Student: The target is a PH domain-containing protein from Thermoprotei, possibly just one domain of it: MKVLEKALLLNNNVLEECKVLITDEYIKILLSGRVYFKLLDNRSSLSLIEYKTLSKLRGRTIIIGVNDLIDIKYIRISRISKDVMKIFNDYVGSNTNIYDVYLETKDCTYRFILTQRDMIKLRNYVRKSLHSNK

The starting binder is: SSKPIAPPASLSVPDALEPVKFVIRVSLKKGISKELTRENAYNVVRAFIAPSEKDRQEEALRKADELVEKLAAEYAAQ

Backbone model:
Amino acid sequence: MKVLEKALLLNNNVLEECKVLITDEYIKILLSGRVYFKLLDNRSSLSLIEYKTLSKLRGRTIIIGVNDLIDIKYIRISRISKDVMKIFNDYVGSNTNIYDVYLETKDCTYRFILTQRDMIKLRNYVRKSLHSNK
Amino acid sequence: SSKPIAPPASLSVPDALEPVKFVIRVSLKKGISKELTRENAYNVVRAFIAPSEKDRQEEALRKADELVEKLAAEYAAQ
Repeated sequence: MKVLEKALLLNNNVLEECKVLITDEYIKILLSGRVYFKLLDNRSSLSLIEYKTLSKLRGRTIIIGVNDLIDIKYIRISRISKDVMKIFNDYVGSNTNIYDVYLETKDCTYRFILTQRDMIKLRNYVRKSLHSNK
Repeated sequence: SSKPIAPPASLSVPDALEPVKFVIRVSLKKGISKELTRENAYNVVRAFIAPSEKDRQEEALRKADELVEKLAAEYAAQ
């Protein structure tokens, strides 16, 4: 079992902190309810603003069966804000590459912001799973 | 189940408008234009109310626009 201890699940301008559990049979996303907003501003910069946890969102999980995986795509984020790096500093403790990751499944696509180490873990799992199913 | 639950986005309109209000106030405080403040607010609505909930999303977008106008006017008046 592999664990992505800190990931951000992205929906529009909302990022939610989560933990991702990877097993032989499924991916389990543990949503924390800790939410950040990406704001557009006049200077073409993005600001990340933390918001208090919404109680209805806390403690939710998403389970993705290995047979529901279709594809994974990722793009390195070349200009990452200090605010996003600060979220990951306690997790990795150094400058690391951060990736925008698209996990396509039968029902939907999940978009994550991941550290390079965690992107590689997820990528390797998805690609291995797809080869086994083909 | 073979159908994983997408991130839940379907809050009630009143519940979704609380983070919308917060985003509008922060945007205005940072000097962000009213046009971009409205776009930030609309994106929060879309994140918390799924597009499949057409009537609820449309109501929330209308109320978000009303909040943008109200709060921008309050900020201009100090």

Tutor: Every structure and binding outcome here is computed rather than measured.

Student: The first candidate is F22R+N40Y+V44E. The binder's F22 rests against target F37, I49 and Y51, its N40 hydrogen-bonds to target N13 and L40, and its V44 meets N13 and F37. Might this variant be expected to bind more poorly?

Tutor: Yes, far poorer binding is expected, and no reliable complex emerges. Putting charges against the target's greasy F37 is probably costly, though N40Y may share the blame. The starting design remains the template, our best so far.

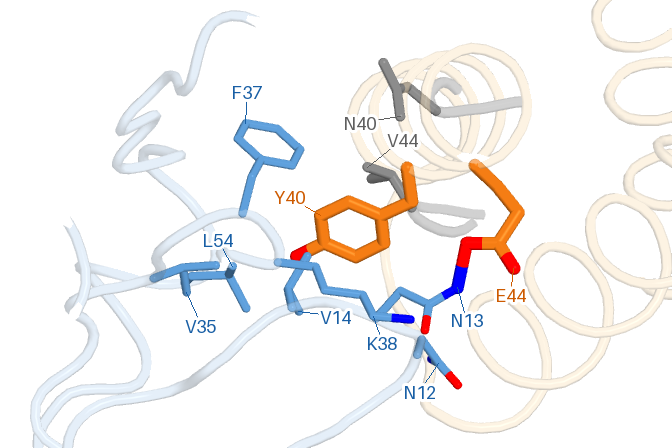
N40Y and V44E near target N13, V14 and F37, with old side chains gray, new ones orange and target residues blue. The close-ups each come from a single predicted structure, whose polar contacts are dashed; only those that persist from model to model count as bonds in the text.

Student: In the binder, A6 grazes target C108 and Y110, V23 touches F37, and V26 touches I49. How is predicted binding affected by A6S+V23K+V26K?

Tutor: Very negatively. S6 gains a backbone hydrogen bond with target T109, and K23 bonds to the backbone of K38. But the lysines still lie against target F37 and I49, nonpolar neighbors that likely suit them poorly.

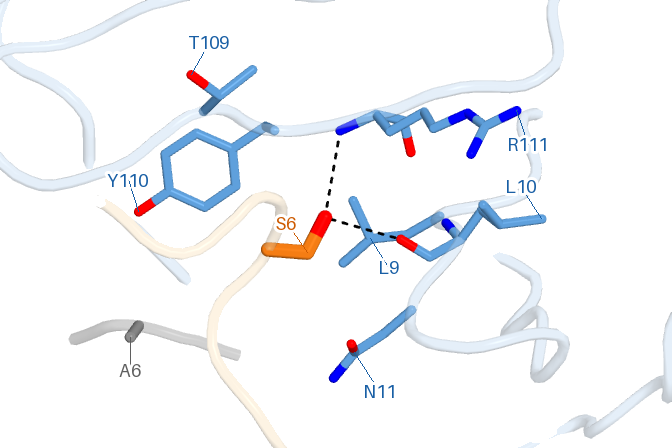
A6S near target N11, T109 and Y110, with the old binder overlaid on the new pose.

Student: Binder K3 only brushes target D107, and L11 has no stable partner. Is K3E+L11E predicted to be a worse binder than the template?

Tutor: Yes, much worse, with no dependable placement on the target. A glutamate might be repelled by target D107, but such sparse contacts don't explain so large a loss.

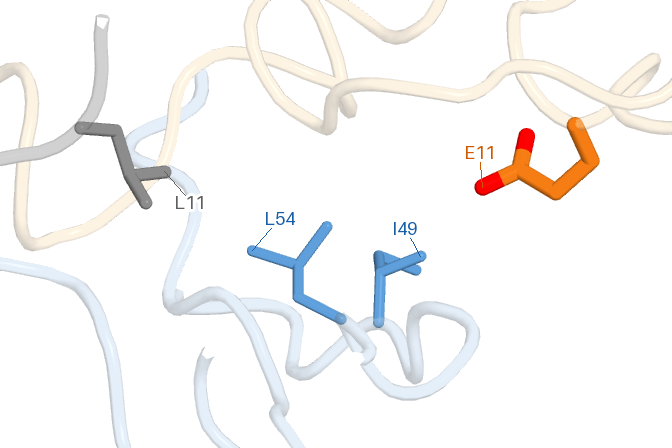
L11E overlaid on the template's pose, near target I49 and L54.

Student: Binder L36 lies against target D41 and N42, while Q57 makes no lasting contact. Rate L36N+Q57K in the predictions: helps, hurts or neutral?

Tutor: It helps. N36 touches target L40 and hydrogen-bonds to the backbone of D41, while K57 stays out of contact. Elsewhere, binder R46 reaches target N12, although E39 and N43 lose contacts. Asparagine plausibly suits this polar edge better than leucine, but its effect isn't isolated. Both replacements enter the template.

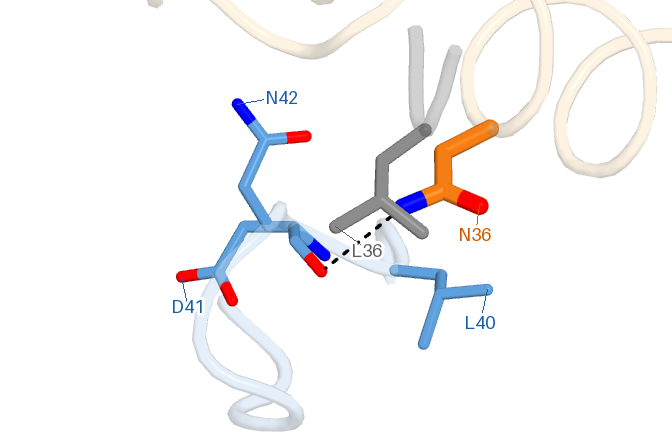
L36N beside target L40, D41 and N42.

Student: Binder D15 forms a salt bridge with target K56, and F22 covers F37, I49 and Y51. Rate D15K+F22I as positive, negative or null for predicted affinity.

Tutor: Strongly negative, most likely, and the binder finds no convincing position. Lysine would turn attraction to target K56 into repulsion, and isoleucine lacks the broad face of a ring. Either could be responsible.

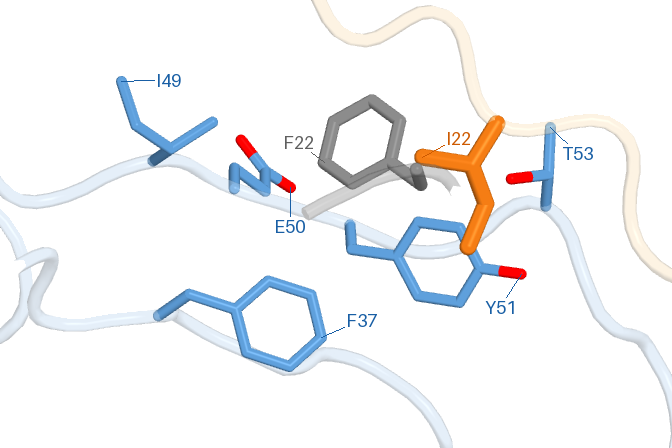
F22I overlaid on the template's pose, near target F37, I49 and Y51.

Student: Binder I5 has no regular contact, and F22 sits on that same target patch. If I5L+F22W were adopted, would it be worth keeping for binding?

Tutor: No, predicted binding declines sharply. L5 just skims target I63. W22 touches target F37 and E50 but lets go of I49 and Y51, suggesting that the larger ring cannot settle where phenylalanine does.

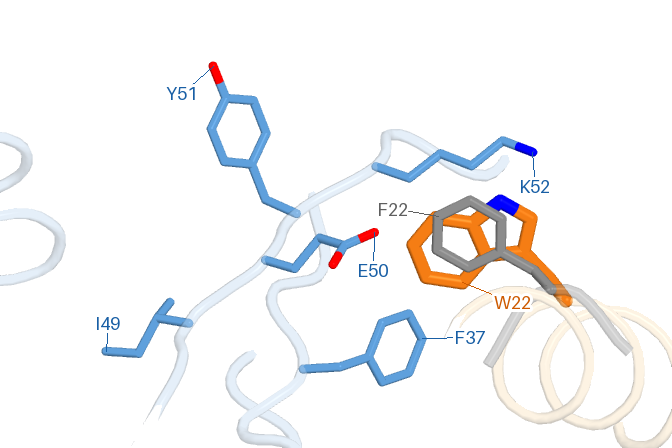
F22W among target F37, I49, E50 and Y51.

Student: What about A9M+F22Y? Binder A9 is in marginal contact with target R60, and F22 still has F37, I49 and Y51. Might we expect poorer binding?

Tutor: Yes, poorer binding is expected. M9 leans on target R60, and Y22 keeps the ring's partners while hydrogen-bonding to the backbone of E50. Binder V23 loses target L39, but the contacts don't really explain the decline. Added contacts need not mean a better design.

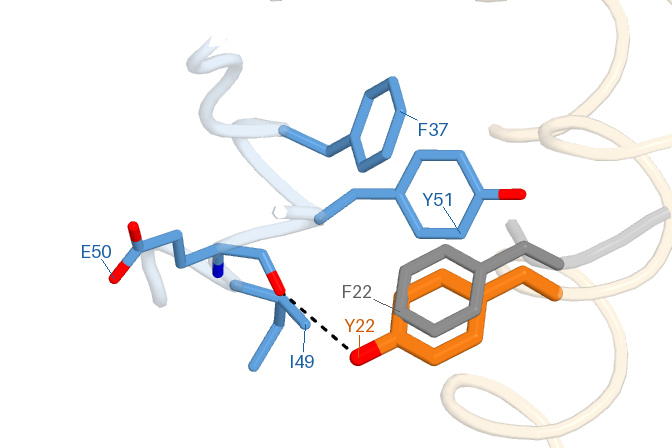
F22Y with target F37, I49, E50 and Y51.

Student: Binder E18 grazes target Y51, P19 rests on it, and F22 spans it along with F37 and I49. How does E18N+P19A+F22L affect modelled binding?

Tutor: Negatively. N18 has no consistent partner, A19 hardly reaches target F37 and L54, and L22 only brushes F37. The smaller side chains seem to leave this hydrophobic patch poorly covered.

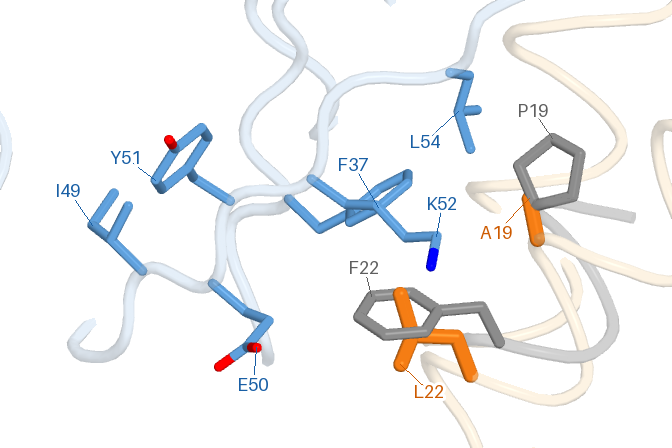
F22L and P19A near target F37, I49, Y51 and L54.

Student: Binder F48 nestles against target V35, F37 and L57, while F22 holds F37, I49 and Y51. Is F22I+F48D predicted to bind worse than the template?

Tutor: Yes, far worse, and no trustworthy complex forms. Both rings flanking target F37 are gone, and aspartate would probably pay heavily for shedding water among nonpolar side chains.

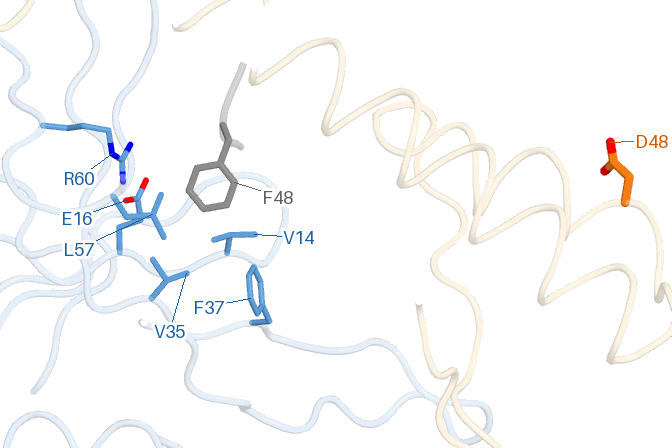
F48D overlaid on the template's pose, near target V35, F37 and L57.

Student: In the binder's loop between helices, I32 touches target D41, and S33 makes a backbone hydrogen bond to N42. Is I32N+S33Q predicted to help, hurt or be neutral?

Tutor: It hurts badly, leaving the binding arrangement uncertain. These residues may shape the loop that meets target D41 and N42, so a nearby polar surface doesn't guarantee that polar replacements will fit.

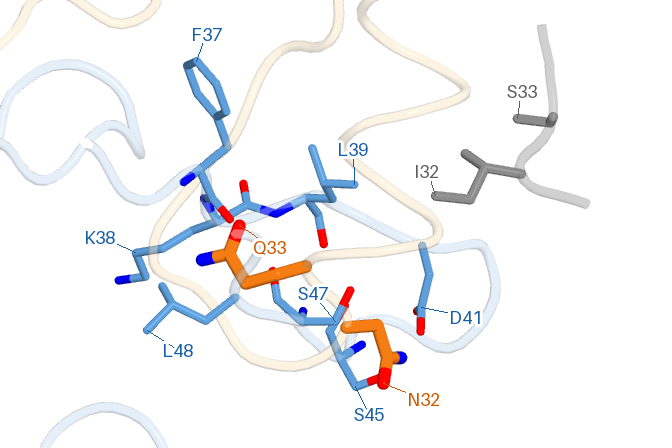
I32N and S33Q overlaid on the template's pose, near target L39, D41 and S47.

Student: Take I32N+F48R, where binder I32 meets target D41 and F48 meets V35, F37 and L57. Positive, negative or null for computed affinity?

Tutor: Very negative, most likely, again without a credible docked structure. Both charges tried at binder position 48 accompany large losses, consistent with a need for a hydrophobic group. However, I32N also appears in the previous candidate and could account for this result.

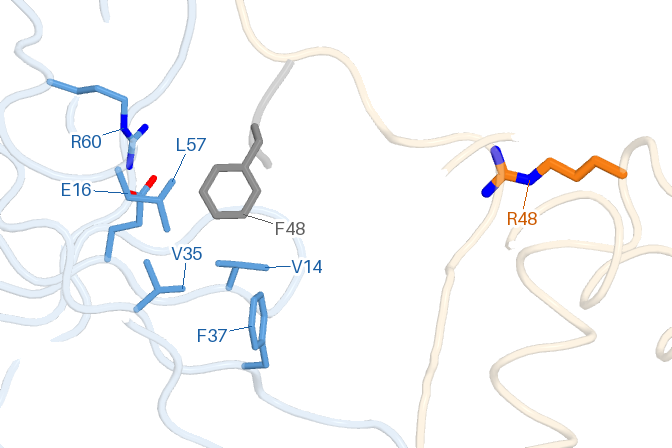
F48R overlaid on the template's pose, near target V35, F37, L57 and R60.

Student: Binder P8 has no persistent contact, P19 touches target Y51, and V26 touches L39 and I49. Would P8L+P19L+V26A be worth keeping?

Tutor: Yes, predicted binding improves. L8 settles among target L9, L10, N11 and V14, with a backbone hydrogen bond to R60. L19 reaches target F37 as well as Y51, while A26 only skims L39. The leucines' added nonpolar contact plausibly outweighs what is lost, including binder F48's contact with F37. All three join the template.

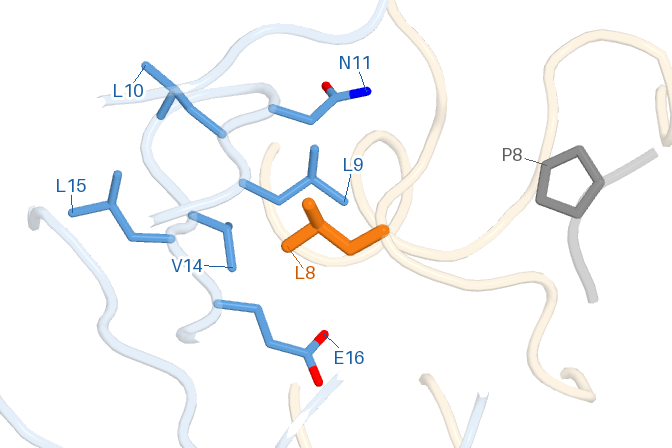
P8L near target L9, L10, N11 and V14, with the old binder overlaid on the new pose.

Student: Binder L8 now occupies that spot, S27 grazes target L39, and V44 rests on F37. Might L8V+S27Y+V44L be expected to bind more poorly?

Tutor: Yes, much more poorly. V8 loses target L9 and picks up E16, Y27 meets L39 and bonds to the backbone of K38, and L44 keeps F37. Binder N36 and N40 lose target L40 and L39, respectively. Extra bulk may shift the helices, but the cause isn't clear.

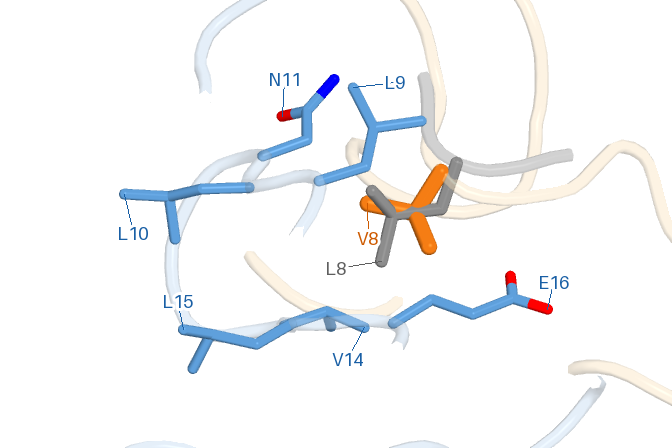
L8V near target L9, L10, N11, V14 and E16.

Student: Binder K3 lies along target K106, D107 and C108, with a backbone bond to T109. Its N40 touches target L39 and hydrogen-bonds to the backbone of L40. What does K3R+N40I do to predicted binding?

Tutor: It weakens it greatly. R3 bonds to the backbone of target T105 and K106 but loses T109. I40 keeps only target L39, and binder N36 also leaves L40. Isoleucine's side chain cannot hydrogen-bond, so a lost anchor at L40 is a plausible cause.

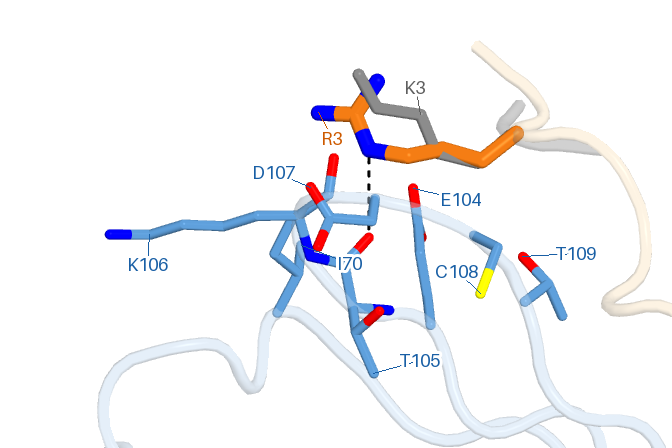
K3R beside target T105, K106, D107, C108 and T109.

Student: Binder V23 contacts target F37, and N40 has its hold on L39 and L40. Is V23I+N40Q a worse binder in the predictions?

Tutor: Yes, far worse. I23 adds target I49, and Q40 bonds to the backbone of K38 instead of L40. Binder L19 loses target Y51, and F22 loses I49. Glutamine keeps the amide but lengthens its reach, which, with the larger I23, may push the interface out of register.

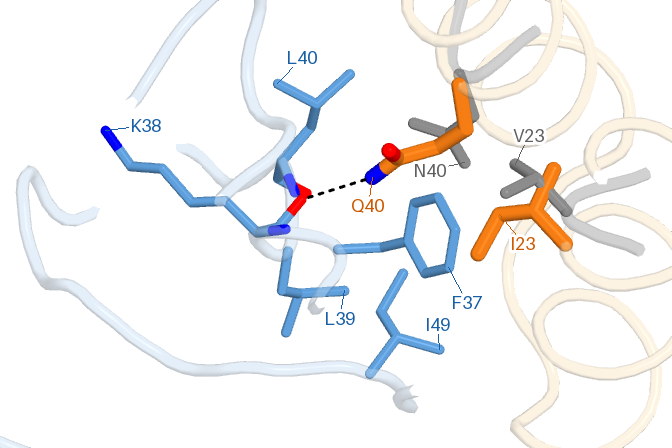
N40Q and V23I near target F37, K38, L39, L40 and I49.

Student: Binder A16 has no sustained contact, and E39 lies against target L40. Is A16V+E39K expected to help, hurt or be neutral?

Tutor: It helps. V16 still has no steady partner, and K39 keeps target L40. Elsewhere, binder A9 moves from target R60 to L57, S10 makes a backbone bond to R60, and D15 regains close contact with K56. The benefit may be indirect, since the replaced residues' own contacts don't explain it. Both are kept.

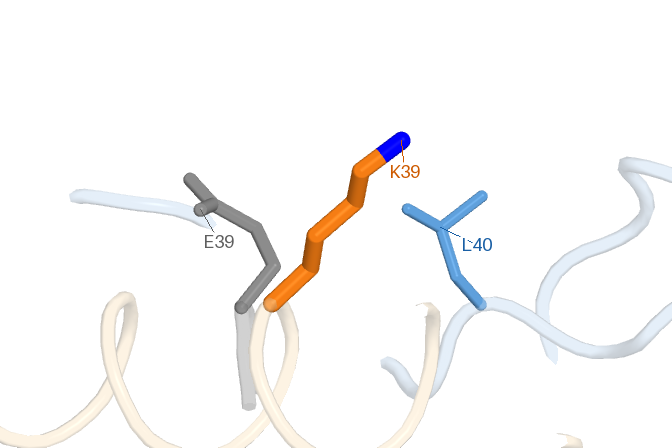
E39K beside target L40.

Student: Which design comes out best overall?

Tutor: That one, which carries P8L+A16V+P19L+V26A+L36N+E39K+Q57K and is predicted to bind far better than the start, with a confidently modelled interface: SSKPIAPLASLSVPDVLELVKFVIRASLKKGISKENTRKNAYNVVRAFIAPSEKDRKEEALRKADELVEKLAAEYAAQ

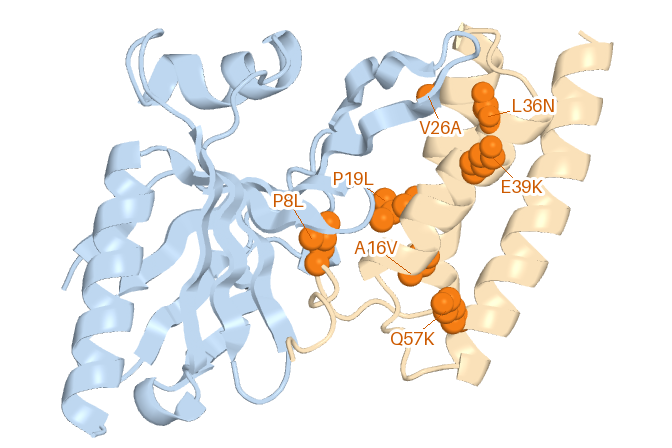
The final complex, with the target pale blue, the binder pale orange and side chains that differ from the start as orange spheres.

Student: So what does this target want from a binder?

Tutor: Replacements always come in groups here, so individual preferences are inferences. The predictions favor nonpolar cover over target F37, I49, Y51 and L54, supplied by binder L19, F22, V23 and V44, with F48 nearby on target V14. Phenylalanine looks best at 22, where every candidate with an alternative fares worse, even an aromatic one.

They also favor leucine at binder position 8, against target L9 through N11 and V14, while the tail from K3 to A6 makes backbone bonds with target T109. Short amides at binder 36 and 40 suit the backbone of target D41 and L40. Binder I32 and S33 hold the loop against target D41 and N42, and an acid at 15 pairs with target K56.

They argue against charges at binder 22, 23, 26, 44 or 48, extra bulk at 23 or 44, and replacing N40. Even a new hydrogen bond may not make up for disturbing the fit around it.